Design review of a minibinder for shikimate kinase

The target was shikimate kinase from an unclassified Candidatus Omnitrophota bacterium, an enzyme that uses ATP to phosphorylate shikimate. The site spanned a glycine-containing loop near the N-terminus, a short helix with small and aromatic side chains, and a long loop with its flanking helices.

Target sequence: MTKNNIYLTGMMGSGKSVTGKALAVMLDYGFLDLDQEIEKREGRSITGIFAVEGESYFRDVETAVLKWASNLEKHVFSTGGGIVLRDENVGLMRRTGKVILLEASPEVLWERVCRDKNRPLLQTPDPKSSLEKILDGRRARYKATCDYSVMTDDLTAEAAAKNILTLIK

The binder had 86 residues and met the target through two helices.

Starting binder: QKLTEEEKRELRLELVEQYDKFQAKMNKLIEKQKKKRLRKVAEENGGKITKRDILKVQESLQGFYDVLEFVQELYIQKLKEIRKSN

Structure prediction before any mutation:
């Protein structure tokens, strides 16, 4: 029997958390953010984990938390941007639920992340180019690993969640 | 000039401290904005805040969390580069 879980993948700015929360309400499902769960269990930030332990350790912790999460039932999970990089993670998610990619165009992702003048930004040289490079490096993997995708450019979180409901029926 | 492994570790720890300070500043701003926006919703609705109202306020704040995630990813890439350097 499947656990009927839903795993939301995609870049920052794609709306994983707010769409996931709206979807969980609509389904009467639980909601968890797996990056927050990692930080809770490790007692430190993800940047701290990378700085002290490195990427291989972080990916091992990410897989362990995902394995635990995949044993839950009827949950919507917001996943980290790199969770799809391991085939083992993709297998866990697909065996216990559906993988839903939330897409947004680079312009909309930039608008959601970097354009609001009321939010402080850490000074970086050419942050739009950096965002685009991250997306370009992951786009093929996101598309190859999902069961369904939703383009979120002009959607509220509620509308995106309703589209997901239609796709998973 | 090549860096020793200890110099690399010190640089990585300096970057984490920078990100942690940025995150703390952003979290304070997020809490201030969350309280302000929820208070405004309550004033408009006679003191009542629905689950849908909470979701809308959360959506309006999503841009702050998106910035944190973006900056975190940039810092993670810098940390990985330092570890591989030399």

Every structure and binding outcome described here was computed, not measured. Each mutant carried one swap in the binder and was compared with the incumbent, the best design up to that point.

Mutant 1. Lys80Asn replaced a second-helix lysine that lay against target Phe50 and formed a salt bridge with target Glu55. The mutant was predicted to hold the target about as tightly as the incumbent, which stayed. Asparagine hydrogen-bonded to Glu55, suggesting that a neutral polar contact could stand in for the charge pair.

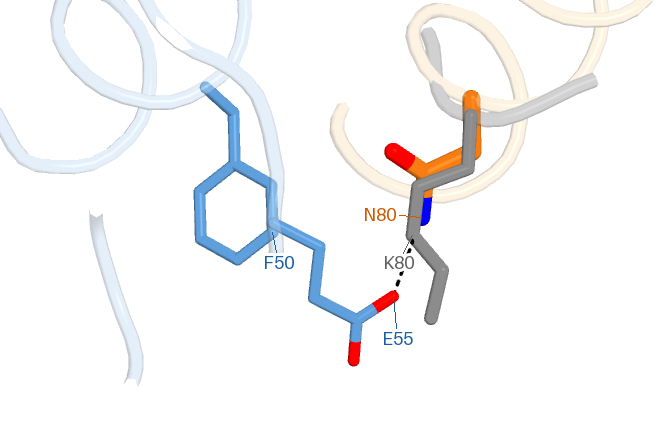
Lys80Asn beside target Phe50 and Glu55, with the old side chain gray, the new one orange and target residues blue. Each close-up shows one of several predicted models, with close polar atoms joined by dashes; the discussion ignores those that don't recur across predictions.

Mutant 2. Arg12Glu reversed the charge of a first-helix residue that rested on target Ala51 and hydrogen-bonded to its backbone. This binder was expected to bind less avidly than the incumbent and was dropped. Glutamate only grazed Ala51, probably because a carboxylate cannot donate a hydrogen bond to a backbone carbonyl as arginine can.

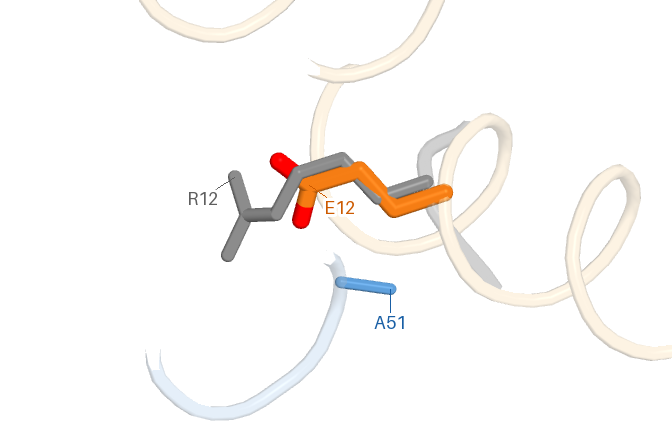
Arg12Glu beside target Ala51.

Mutant 3. Glu59Asp shortened a second-helix acid that touched target Val18 and Ala157 and hydrogen-bonded to the Ala157 backbone. The prediction flagged a possible affinity loss, and the swap was set aside. Aspartate kept both interactions with Ala157 but traded Val18 for target Thr156. Glutamate's extra methylene may have been needed to cover the nonpolar valine.

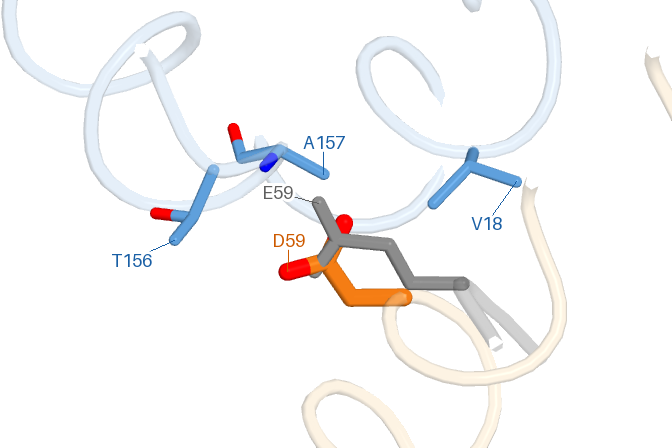
Glu59Asp with target Val18, Thr156 and Ala157.

Mutant 4. Val71Asn put an amide in place of a second-helix valine that sat against target Leu122. The swap was predicted to strengthen binding, and the mutant became the incumbent. Asparagine itself only brushed target Leu122 and Gln123. Elsewhere, binder Glu59 gained a hydrogen bond to the target Glu158 backbone and binder Phe64 reached target Asn118, although binder Lys80 came near the like-charged target Arg59. The benefit may have come from a small change in how the helix sat.

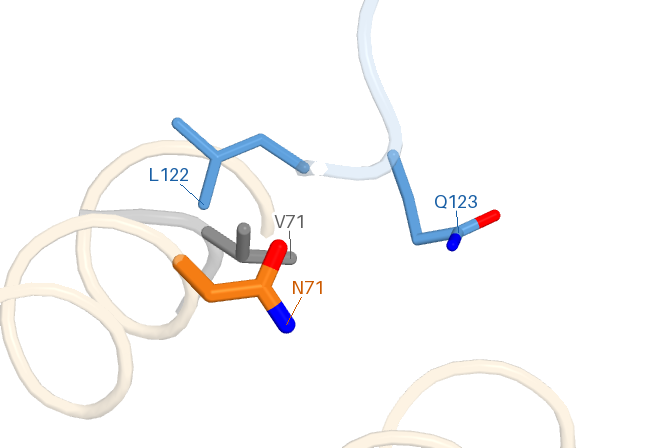
Val71Asn beside target Leu122 and Gln123.

Mutant 5. Tyr19Phe removed the hydroxyl from a first-helix ring that leaned on target Thr47. The modelled hold was looser than the incumbent's, so tyrosine stayed. Phenylalanine still touched Thr47, while binder Glu59 lost its bond to target Glu158. The hydroxyl may have suited these polar surroundings, but the local contacts did not explain the loss.

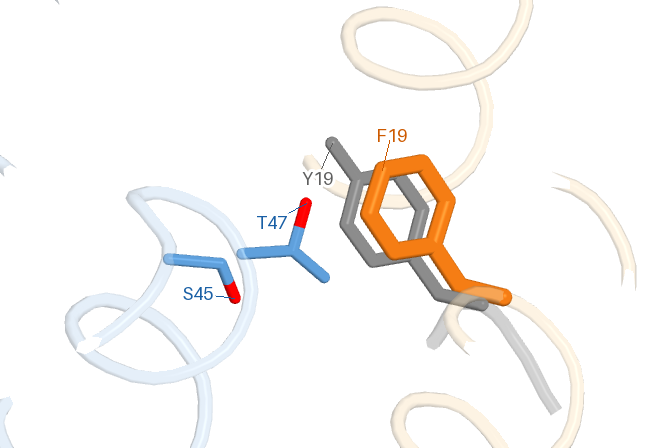
Tyr19Phe with target Ser45 and Thr47.

Mutant 6. Gln72Phe introduced an aromatic ring where a second-helix glutamine lightly touched target Asp35, Glu39, Ile46 and Thr47. The mutant was expected to bind far less avidly and was discarded. No reliable bound arrangement emerged, so its contacts were unknown. A rigid, nonpolar ring plausibly fitted poorly beside two acidic side chains.

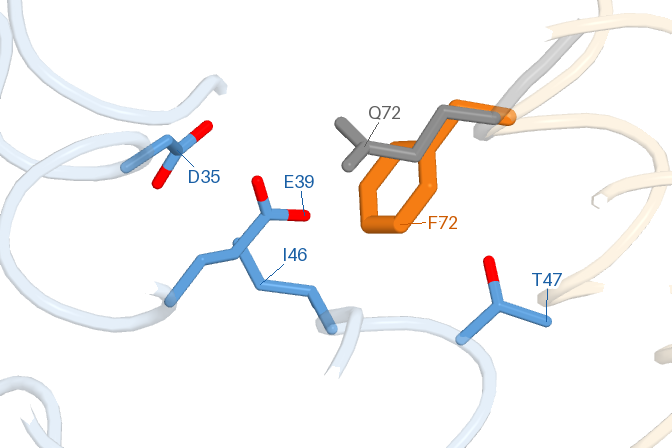
Gln72Phe near target Asp35, Glu39, Ile46 and Thr47.

Mutant 7. Tyr75Phe took the hydroxyl off a second-helix tyrosine that lay against target Gln123. The calculation pointed to a possible affinity loss, and the incumbent stood. The ring now met target Thr47 and Leu122 instead. Among other shifts, binder Phe70 left Leu122 and binder Phe64 left target Asn118. The more hydrophobic ring may have settled differently and disturbed its neighbors' packing.

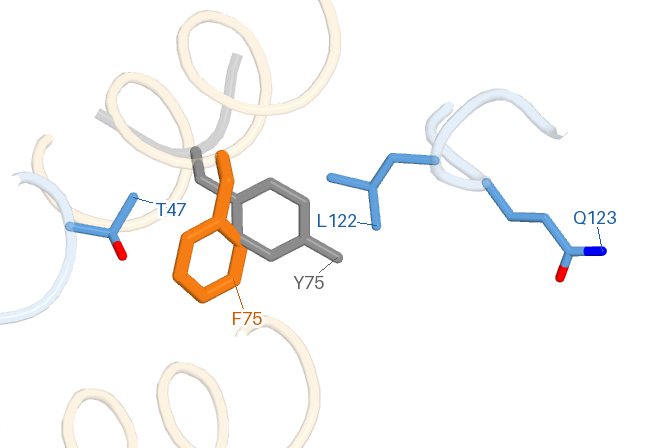
Tyr75Phe among target Thr47, Leu122 and Gln123.

Mutant 8. Leu74Ile moved the branch point of a second-helix side chain that rested on target Thr124. Predicted binding was essentially unchanged, and leucine was kept. Isoleucine skimmed target Gln123, Thr124, Ser130 and Ile134, suggesting a loosely fitted position. The bond from binder Glu59 to target Glu158 vanished here too, so its loss alone was a poor explanation for other outcomes.

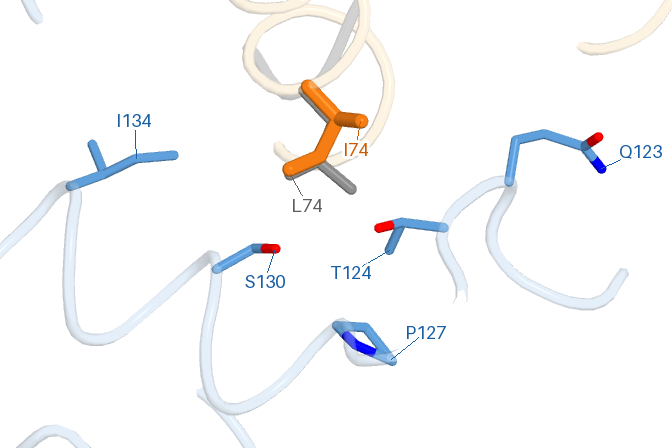
Leu74Ile with target Gln123, Thr124, Pro127, Ser130 and Ile134.

Mutant 9. Arg12Trp replaced the first-helix arginine that touched target Ala51 and bonded to its backbone. The mutant was predicted to hold on far more loosely than the incumbent and was rejected. Tryptophan made only glancing contact with Ala51, and binder Leu79 lost target Thr47. A new salt bridge between binder Glu69 and target Lys16 did not compensate. Like glutamate, tryptophan failed to reproduce the backbone bond, which probably depended on arginine's reach and donor groups.

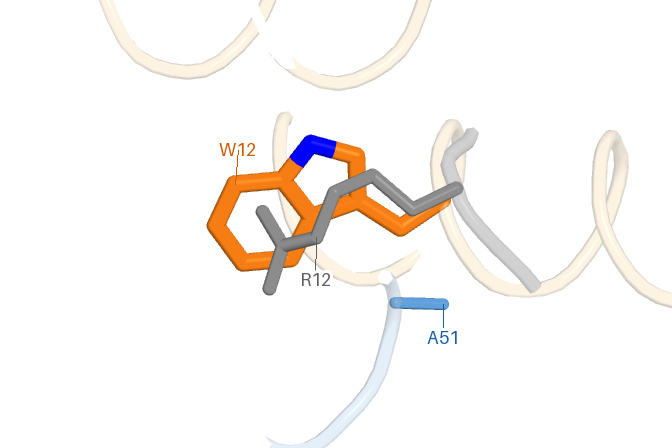
Arg12Trp beside target Ala51.

Mutant 10. Phe64Pro changed a second-helix residue whose ring lay across target Asp116, Asn118 and Arg119. Binding was expected to be much less avid than the incumbent's, and the swap went no further. The complex could not be modelled with confidence. Proline removed the ring and, lacking a backbone NH, probably disrupted the helix that carried most of the interface.

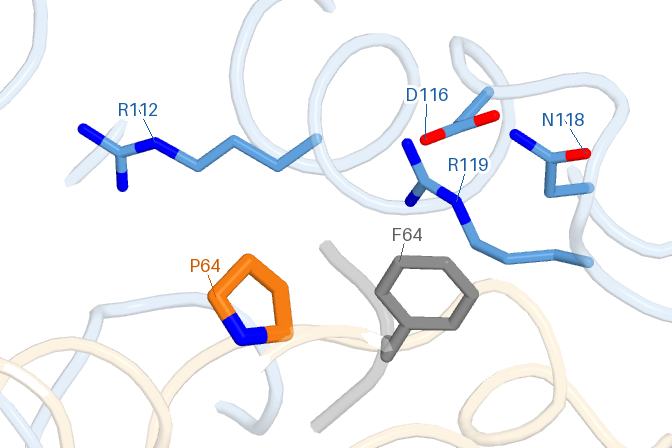
Phe64Pro laid onto the earlier design's pose, with target Arg112, Asp116, Asn118 and Arg119.

Mutant 11. Lys78Leu replaced a second-helix lysine that hydrogen-bonded to the backbone of target Gln123. The prediction suggested little effect on affinity, and the incumbent remained. Leucine lost that bond and just reached target Leu122. Binder Phe22 and Met26 left target Pro120, while binder Glu59 and Asp66 picked up target Thr156 and Arg112, respectively. The lysine's bond appeared dispensable, or these gains offset its loss.

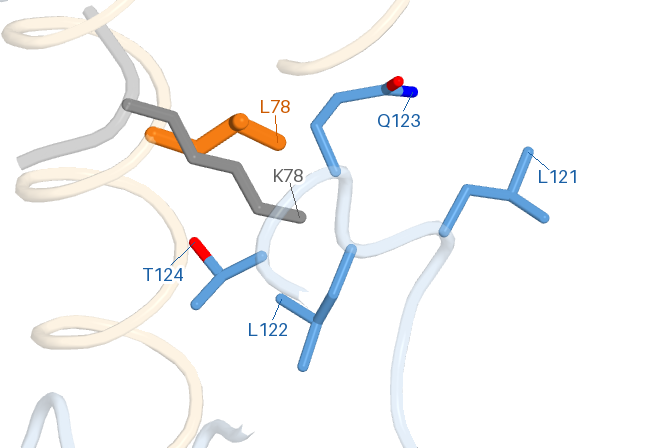
Lys78Leu beside target Leu121, Leu122, Gln123 and Thr124.

Mutant 12. Arg83Asp put an acid near the end of the second helix, where arginine hydrogen-bonded to the backbones of target Phe50, Ala51 and Val52. The swap was predicted to weaken binding greatly and was dropped. Aspartate found no lasting contact, and binder Lys80 lost its packing against target Phe50 and Glu55. Arginine had probably capped the exposed carbonyls at the end of the target helix, which a short, negative side chain could not do.

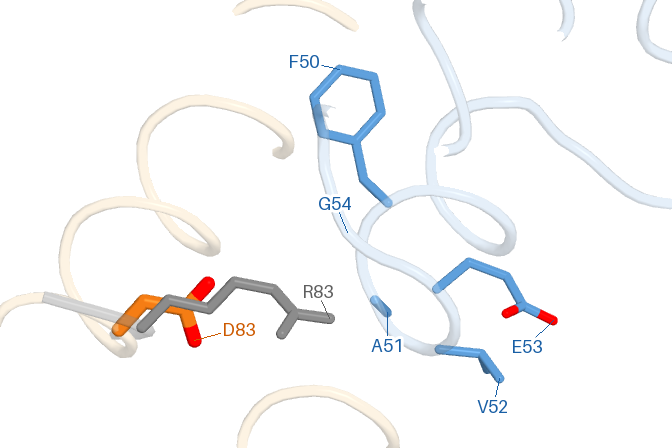
Arg83Asp with target Phe50, Ala51, Val52, Glu53 and Gly54.

Mutant 13. Leu79Met straightened a branched second-helix side chain nestled among target Thr47, Phe50 and Ala51. In the model, the mutant held on far more loosely than the incumbent, so leucine stayed. Methionine kept Phe50 and Ala51 but lost Thr47, and binder Glu73 came away from target Ile134. This patch seemed to require leucine's shape as well as its hydrophobicity, though the contact changes looked modest for so large a loss.

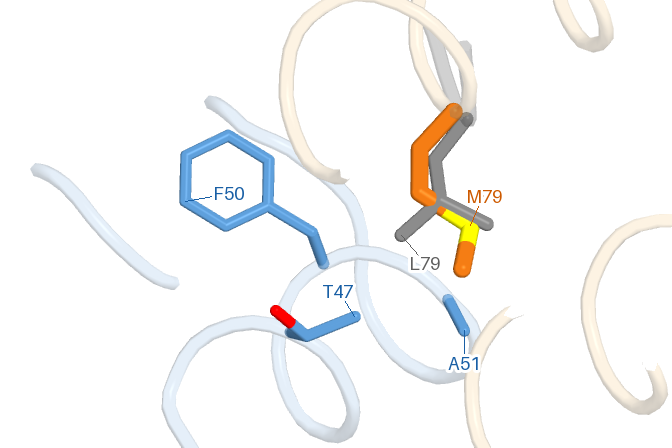
Leu79Met against target Thr47, Phe50 and Ala51.

Mutant 14. Val16Tyr enlarged a first-helix residue that sat on target Thr47 and Gly48. This binder was expected to bind far less avidly and was set aside. The prediction gave no dependable placement on the target. Glycine lets a partner helix approach closely, which probably left no room for a tyrosine ring.

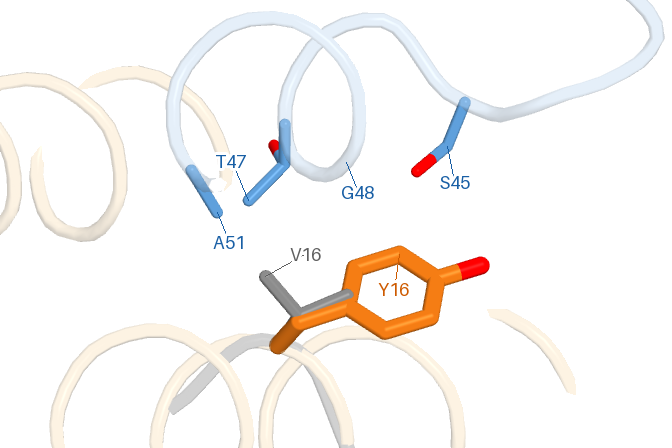
Val16Tyr laid onto the earlier design's pose, with target Ser45, Thr47, Gly48 and Ala51.

Mutant 15. Gln58Asp added a negative charge in the second helix, where glutamine had only brushed target Val18 and Lys21. The prediction flagged a possible affinity gain, and this mutant became the incumbent, with Asn71 retained. Aspartate formed a salt bridge with Lys21. That pairing likely outweighed the losses elsewhere, including binder Phe64 leaving target Asn118 and binder Phe70 leaving target Val113.

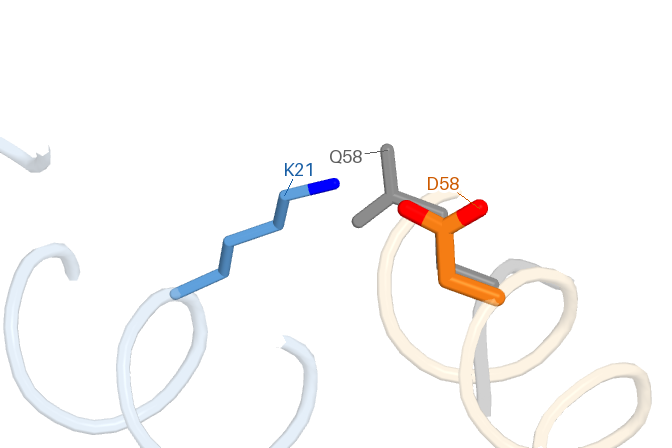
Gln58Asp beside target Lys21.

Mutant 16. Met26Leu altered a first-helix residue that touched target Arg119 and Pro120. Binding was predicted to stay about the same, and the swap was not adopted. Leucine kept only Pro120, and binder Glu59 left target Val18, but binder Phe64 and Phe70 recovered the contacts just lost. These changes may have cancelled out, with either nonpolar side chain adequate against the proline.

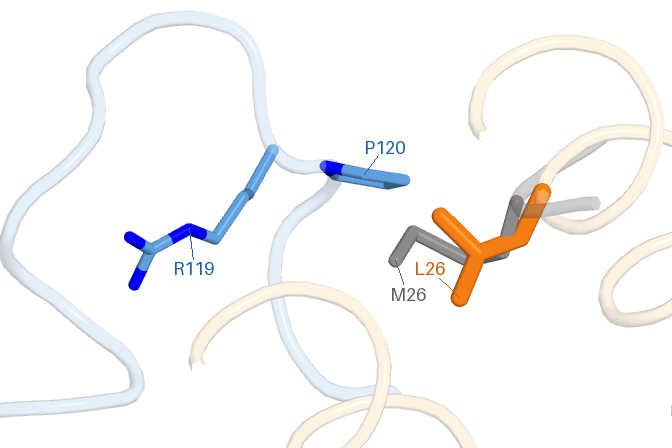
Met26Leu with target Arg119 and Pro120.

Mutant 17. Asp66Ser removed the charge from a second-helix residue that lay against target Gly13. The mutant was predicted to hold the target more tightly than the incumbent and replaced it. Serine packed against target Arg112 and Val113, while binder Gln62, Val67 and Phe70 gained target Arg112, Arg119 and Val113, respectively. A smaller, neutral side chain probably let the helix settle closer without burying a carboxylate.

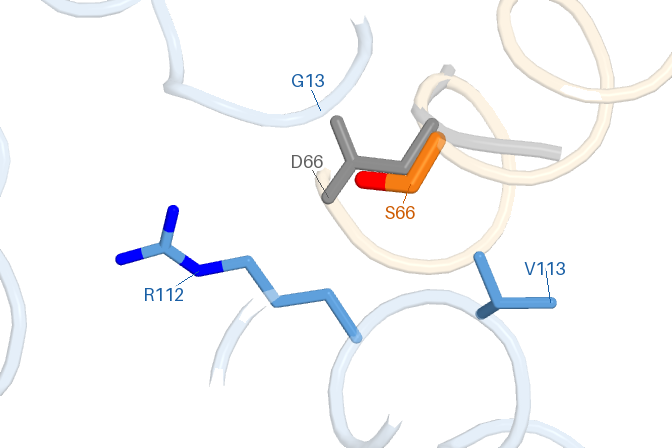
Asp66Ser with target Gly13, Arg112 and Val113.

The best design overall combined Val71Asn, Gln58Asp and Asp66Ser. It was predicted to bind far better than the starting binder, with a confidently modelled interface.

Final binder: QKLTEEEKRELRLELVEQYDKFQAKMNKLIEKQKKKRLRKVAEENGGKITKRDILKVDESLQGFYSVLEFNQELYIQKLKEIRKSN

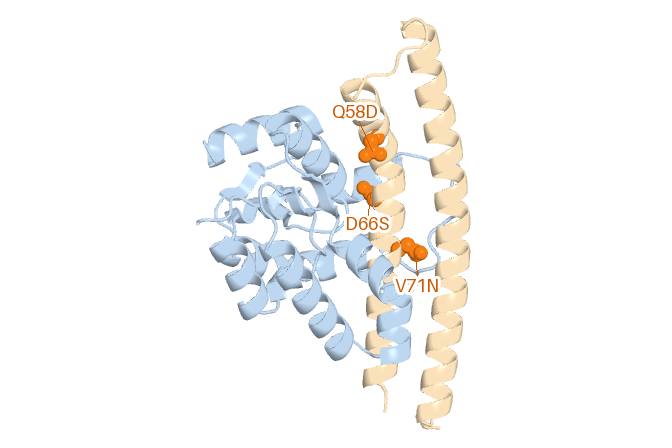
The whole final complex, with the target pale blue, the binder pale orange and the side chains that differ from the start as orange spheres.

The predictions favored a closely fitted set of binder residues around target Thr47 to Ala51: arginines at positions 12 and 83 to bond with the backbone, a compact valine at 16 and a branched leucine at 79. Along the rest of the second helix, they favored aspartate at 58 opposite target Lys21, glutamate over aspartate at 59, a small neutral residue at 66 and asparagine over valine at 71. Binder positions 26, 74, 78 and 80 each tolerated the one alternative tried.

In the final model, binder Phe70 also sat among target Met12, Val113, Leu122, Pro127 and Leu131, and binder Arg52 and Glu73 paired with target Glu158 and Arg138, respectively. These looked worth keeping, although no swap tested them. The predictions argued against aromatic bulk at binder positions 12, 16 and 72, acids in place of the arginines at 12 and 83, proline at 64, and removal of the tyrosine hydroxyls at 19 and 75.